# Side-chain swaps in a minibinder against a molybdopterin synthase sulfur carrier

The target is the sulfur carrier subunit of molybdopterin synthase from Halobacteria.

Target sequence: MHVAFVTYATIRDSIGEKRLEREFESGTTVGAALTALADEYENLGPLLFDSDGDLRPNVNVLVDEENVRNGEGPATVLSDGATVSLAPGVAGGRR

Starting minibinder, 90 residues: PHELFREVFRREGPKAALKVAAEVYGLGGLFDRIEEIAAKLPEDKRRIVEDGLNAAGRFFIVVMGQNPRPDEMAKLLLDEVLREAERLAQ

Computed backbone of the complex, before any changes:
């Protein structure tokens, strides 16, 4: 299953790429995919996850142009060819 | 202003919605600078910048209502497109 990541701002800086692609097993959730991505990029984890390992509520995560917060959040199941867009919280804090 | 942005998005597309949002938030100069750079690029690179503006517009429309500072989100998205346009221009 092919998943594309489109990254913005400090998330893009942490990865060094605007767009990257990774393969995951069918049924992989966006939360699991982001955890795996954070394992590859040392500085990415703190931008995405709090100290308990939960996805920060102010990080903007879209799956196929839909905010995961309007659905199943990190439990959102990814489909083949899905695009995951990632942007940090806005400047007043990471909210 | 969010209803205005949604209406422009529906009628004219995501780039147009982002342009109107930029003007409302005092970021019109930033949008104009992106377009000035794009206008000097070869067609294939200009399309990349245009696609970036449309993607930024779609992103903005999705998140603006749930973001406490939609003006700062618009700026973040536009700065990202500017960075890409500058990279393509060398």
């Amino acid at each position: 299953m092919h998943v594309a990541f489109v990254t913005y701002a400090t998330i893009r800086d942490s990865i060094g790429e605007k767009r990257l692609e990774r393969e995951f097993e069918s049924g992989t959730t966006v939360g699991a995919a982001l955890t795996a991505l954070a394992d590859e990029y040392e500085n990415l984890g703190p931008l995405l996850f709090d100290s308990d390992g939960d996805l920060r509520p102010n990080v903007n995560v879209l799956v196929d142009e839909e905010n995961v917060r309007n659905g199943e959040g990190p439990a959102t199941v990814l489909s083949d060819g899905a695009t995951v867009s990632l942007a940090p919280g806005v400047a007043g804090g990471r909210r | 202003p969010h209803e205005l942005f949604r209406e422009v998005f529906r009628r004219e597309g995501p780039k147009a919605a982002l342009k109107v949002a930029a003007e409302v938030y005092g970021l019109g100069g930033l949008f104009d600078r992106i377009e000035e750079i794009a206008a000097k690029l070869p067609e294939d690179k200009r399309r990349i910048v245009e696609d970036g503006l449309n993607a930024a517009g779609r992103f903005f429309i999705v998140v603006m209502g749930q973001n406490p500072r939609p003006d700062e989100m618009a700026k973040l998205l536009l700065d990202e497109v500017l960075r890409e346009a500058e990279r393509l221009a060398q």

The site spans a strand surface formed by target Y8, N60, L62, S85 and A87. Target R12, D13, K18 and R19 make a mostly basic patch on one side, and target E65, N67 and N70 make a polar edge on another. The target's tail contributes P88 and V90. The binder meets this site with helix 4, helix 5 and the loop between them.

All structures and outcomes here are computed, and none comes from an experiment. Each design is built on and compared with the reference, the highest-ranked sequence up to that point.

## The strand surface and the connecting loop

The first design pairs F59Y with R69Y and ranks lower than the start. Binder F59, on helix 4, lies against target Y8, N60, L62, S85 and A87, while binder R69, in the loop, only grazes target V90. The altered binder cannot be placed on the target with confidence, so there are no new contacts to read. Burying a tyrosine hydroxyl may be costly, but the two swaps cannot be separated.

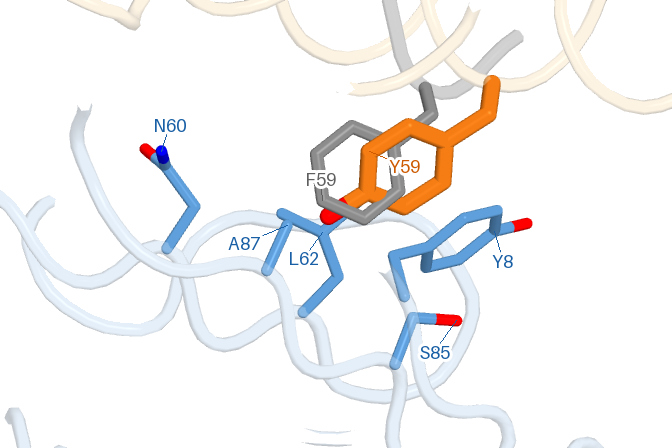
F59Y beside target Y8, N60, L62, S85 and A87, with the old side chain gray, the new one orange and target residues blue. Throughout, dashed lines are the polar contacts of just the one model drawn; only those that persist from model to model count as bonds in the text.

For F59L alone, the predicted effect is negative. Again no reliable binding arrangement emerges. Leucine is hydrophobic but lacks the broad face of a ring, which suggests that hydrophobicity alone is not enough on this strand surface. The start remains the reference.

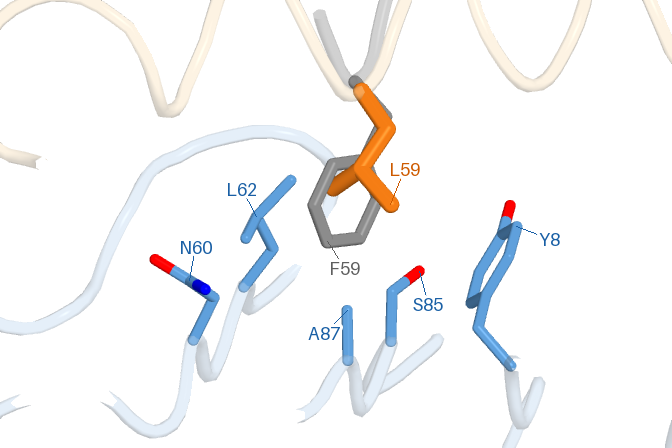
F59L with target Y8, N60, L62, S85 and A87.

Together, V62A and N67V are predicted to be helpful. Binder V62, on helix 4, touches target L62, E65 and N67, whereas alanine keeps only target L62. Binder loop position 67 just brushes target N60 and V90 with either side chain, but neighboring P68 now rests on target V90, and binder R87 is no longer close to target R12 in this model. Less bulk beside the polar edge or a better-seated loop could explain the gain, so neither swap gets sole credit. Both enter the reference.

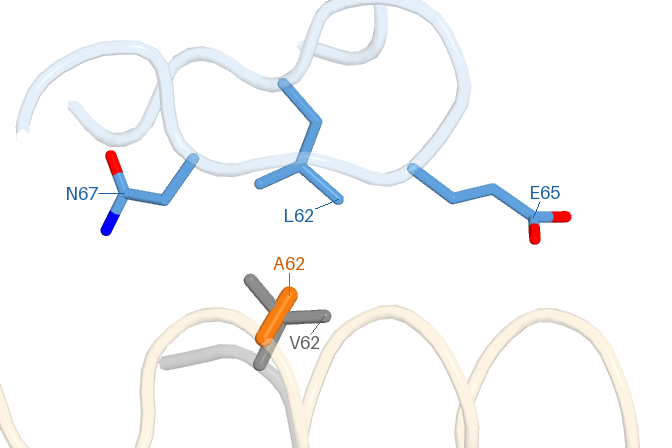
V62A with target L62, E65 and N67.

## Helix 4 and the edges of the site

I48E ranks higher and is carried forward. Neither isoleucine nor glutamate at this helix 4 position holds a steady contact with the target, so the contacts do not explain the result.

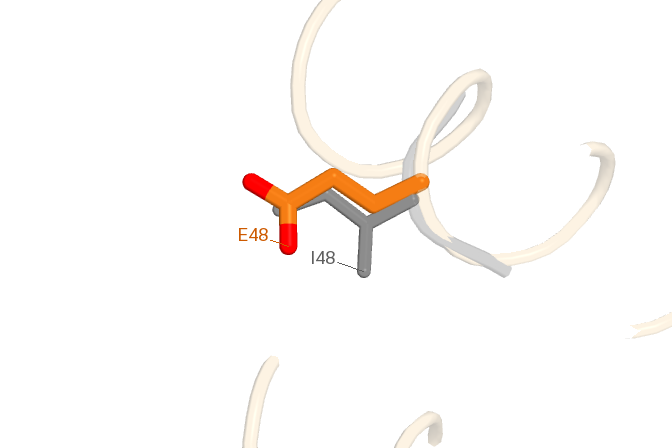
I48E, with no target residue near enough to be drawn.

The predicted effect of G52E is positive. Glycine at this point on helix 4 has no lasting contact, while glutamate forms a salt bridge with target R19. Binder E80 loses its packing against target R12 but keeps their salt bridge. The new charge pair is a plausible source of the gain, and replacing glycine may also steady the helix. E52 joins the reference.

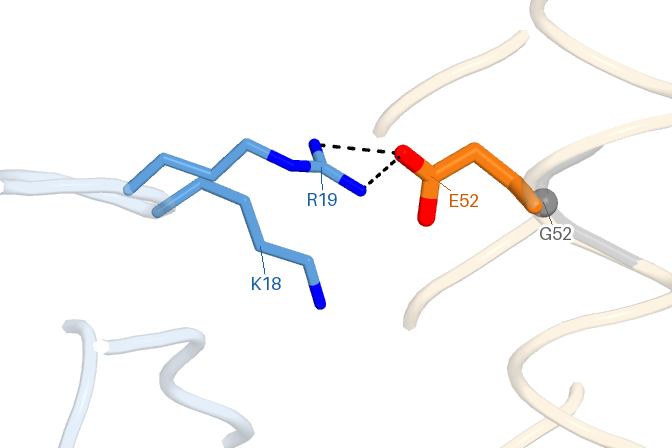
G52E with target K18 and R19.

A design combining Q66N and R83K ranks lower. In the binder loop, Q66 hydrogen bonds to target N67 and N70, and the shorter asparagine reaches only target N67. On helix 5, R83 lies against the like-charged target R12 and pairs with target D13, whereas lysine hardly reaches D13. Target K18 also trades its salt bridge with binder E80 for one with E52. Lost reach at either position could be responsible, and neither swap is kept.

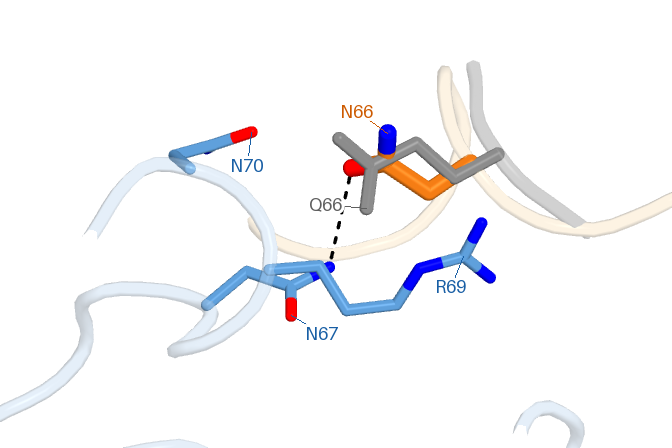
Q66N with target N67, R69 and N70.

## Around target Y8 and E65

F59H is predicted to be very harmful. Histidine still touches target Y8, L62 and S85, but gives up the phenylalanine's contacts with target N60 and A87. A smaller, more polar ring probably covers this surface too poorly to repay the cost of burying its nitrogens. F59 stays.

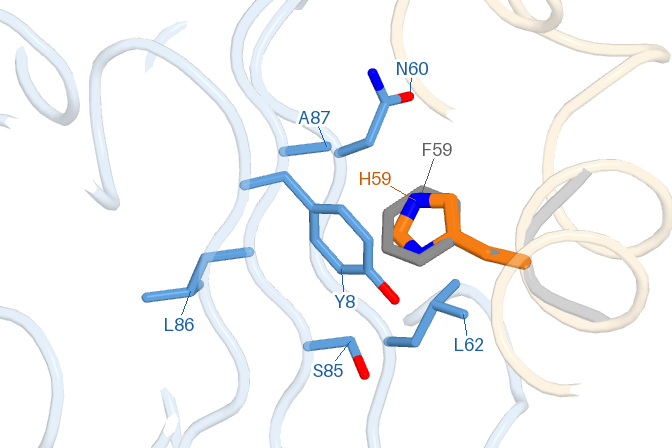
F59H with target Y8, N60, L62, S85, L86 and A87.

E80D, on helix 5, ranks higher and becomes the reference. Aspartate does what glutamate does: it rests against target Y8, hydrogen bonds to the backbone of target A9, and forms salt bridges with target R12 and K18. The only addition is packing between binder E84 and target R12. The contacts say little about the gain, though a shorter side chain may give up less freedom in holding the same network.

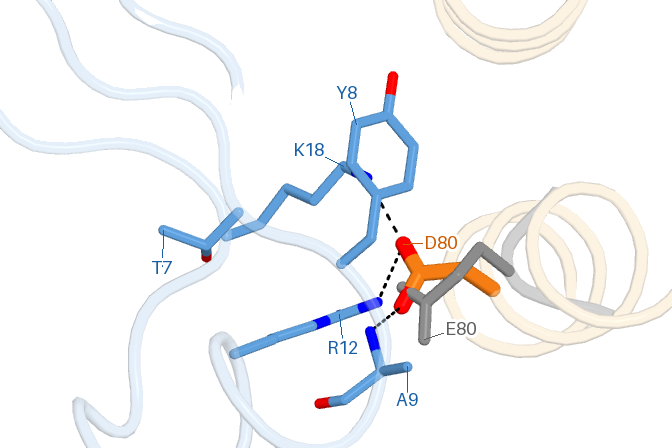
E80D with target T7, Y8, A9, R12 and K18.

With R58F, the predicted effect is negative. Binder R58, on helix 4, both lies against target E65 and forms a salt bridge with it. Phenylalanine keeps the packing but offers the carboxylate no polar partner, which likely accounts for the drop. The swap is set aside.

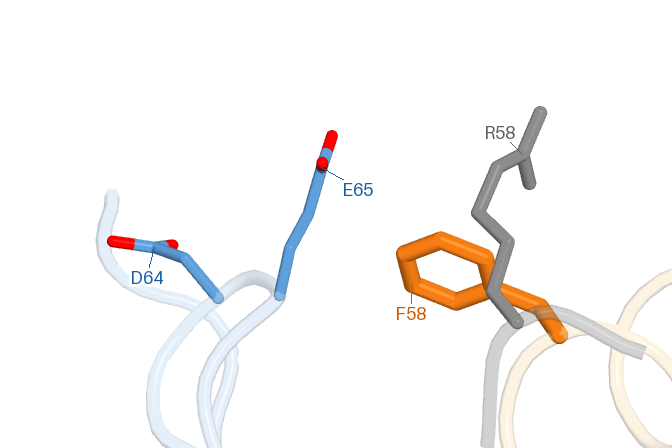
R58F with target D64 and E65.

A56V ranks far lower. Alanine on helix 4 only skims target Y8, and valine presses against it. Meanwhile binder F59 loses target L86, L76 loses target P88, and E52 moves from target R19 to R12. New contacts from binder Q66 to target N67 and from E84 to target K18 do not make up the difference. Such scattered changes suggest that the branched side chain shifts the binder out of position, and A56 stays.

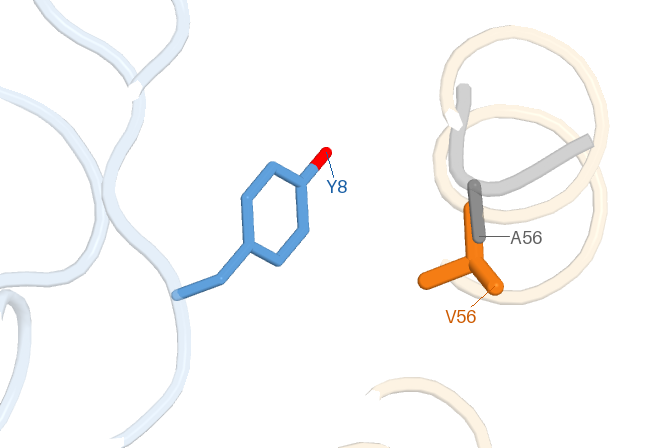
A56V with target Y8.

## Helix 5 and the basic patch

D80M has a strongly negative predicted effect. Methionine lies against target Y8, A9 and R12, but the hydrogen bond to the A9 backbone and the salt bridges to R12 and K18 are gone. Binder E52 leaves target R19 for R12 and K18, and binder R83 moves off target R12. Nonpolar packing appears to be a poor substitute for a carboxylate here, and the reference keeps D80.

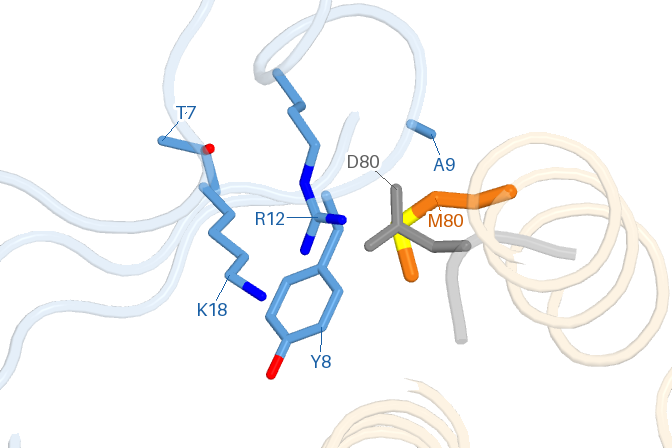
D80M with target T7, Y8, A9, R12 and K18.

R83M is predicted to be harmless, ranking about level with the reference. Methionine still lies against target R12, shedding both the arginine's like-charge encounter with it and the salt bridge to target D13. Binder E84 also stops packing against target R12. The lost attraction and the relieved repulsion may roughly cancel. The reference keeps R83.

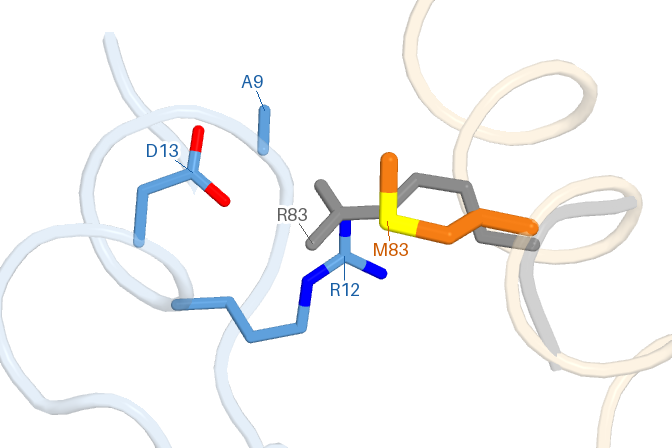
R83M with target A9, R12 and D13.

The D80Q design ranks far lower and is dropped. Glutamine retains the hydrogen bond to the target A9 backbone and touches target R12, but loses the salt bridges and the packing on target Y8. Other binder acids move in, E48 and E84 to target K18 and E52 from target R19 to R12, without rescuing the design. Taken with methionine, this points to a need for negative charge at position 80 itself.

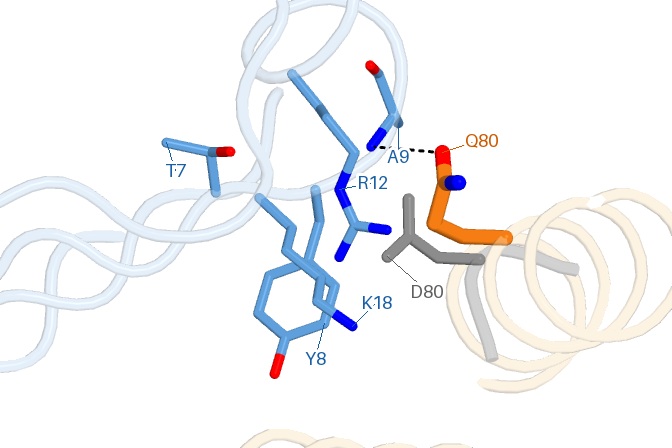
D80Q with target T7, Y8, A9, R12 and K18.

## Along the binding face of helix 4

R58N is predicted to be helpful. Asparagine stays against target E65 and replaces the arginine's salt bridge with a hydrogen bond. A polar partner for this carboxylate therefore seems to matter more than a positive charge, and a short amide may be easier to hold in place than a long, flexible arginine. N58 enters the reference.

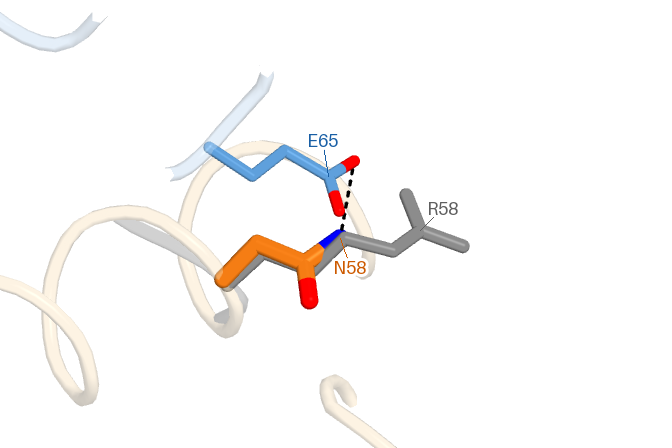
R58N with target E65.

For V63Y, the predicted effect is strongly negative. Valine touches target N60, while tyrosine spreads over target N60, V61, L62, N67 and R69, hydrogen bonding to the V61 backbone and to N67. Binder A62 gains a backbone hydrogen bond to target N67 but loses target L62, and binder V67 and P68, which both rest on target V90 in the reference, come away from it. The large ring seems to make its contacts at the expense of the neighboring helix and loop. V63 stays.

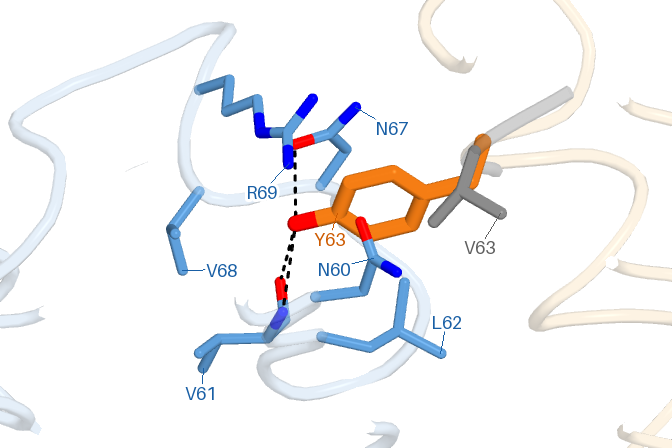
V63Y with target N60, V61, L62, N67, V68 and R69.

N58E ranks lower. The hydrogen bond and packing with target E65 give way to two carboxylates close together, and repulsion is the likely cost. Elsewhere, binder V63 slides from target N60 to L62, V67 loses target V90, E52 turns from target R19 to R12, and the A55 backbone gains a hydrogen bond to target Y8. The swap is not kept.

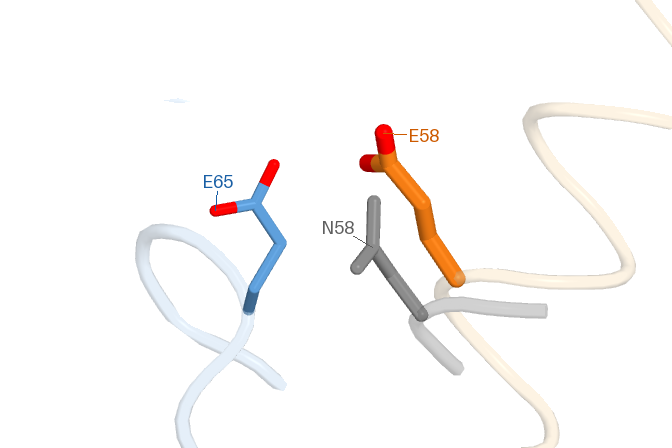
N58E with target E65.

The predicted effect of E52Y is about neutral. Tyrosine gives up the salt bridge with target R19, lies against target Y8 and K18, and hydrogen bonds to target R12 and the T7 backbone. Target K18 now pairs with binder E48 in place of D80, the binder A55 backbone bonds to target Y8, and binder R83 stops packing against target R12. One set of interactions appears to offset the other, and the reference retains E52.

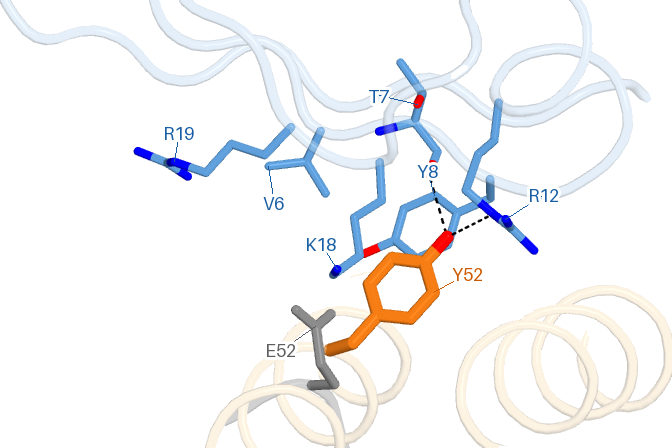
E52Y with target V6, T7, Y8, R12, K18 and R19.

## The whole interface

The best design of the series carries I48E, G52E, R58N, V62A, N67V and E80D. It ranks far higher than the start, and its interface is predicted with confidence.

Final sequence: PHELFREVFRREGPKAALKVAAEVYGLGGLFDRIEEIAAKLPEDKRREVEDELNAAGNFFIAVMGQVPRPDEMAKLLLDDVLREAERLAQ

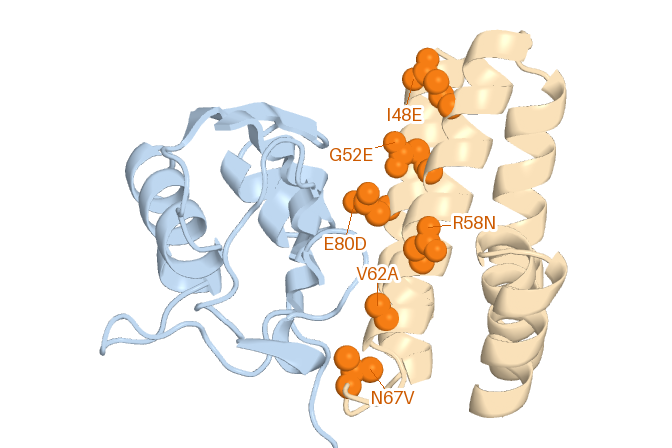
The final complex, with the target pale blue, the binder pale orange and side chains that differ from the start as orange spheres.

The predictions favor a binder built around phenylalanine at 59, covering the target's strand surface, and a carboxylate at 80, linking the target A9 backbone with target R12 and K18. Aspartate ranks above glutamate there. Binder L76 and L77 add packing on target A9, P88 and Y8, while V67, P68, E72 and M73 gather around target V90, though none of these is varied on its own.

At the edges, the predictions favor a short hydrogen bond donor at binder 58, facing target E65, and a side chain at 52 that reaches the basic patch, with glutamate and tyrosine about equal. Glutamate is preferred to isoleucine at 48 for reasons the contacts do not show, and 83 accepts arginine or methionine. Binder A62, Q66 and V67 are supported only by paired swaps.

The predictions disfavor leucine or histidine at binder 59, an uncharged side chain at 80, and an acid or a nonpolar ring at 58. They also favor keeping 56 and 63 small, as alanine and valine: the larger residues tried there touch more of the target, yet rank far lower.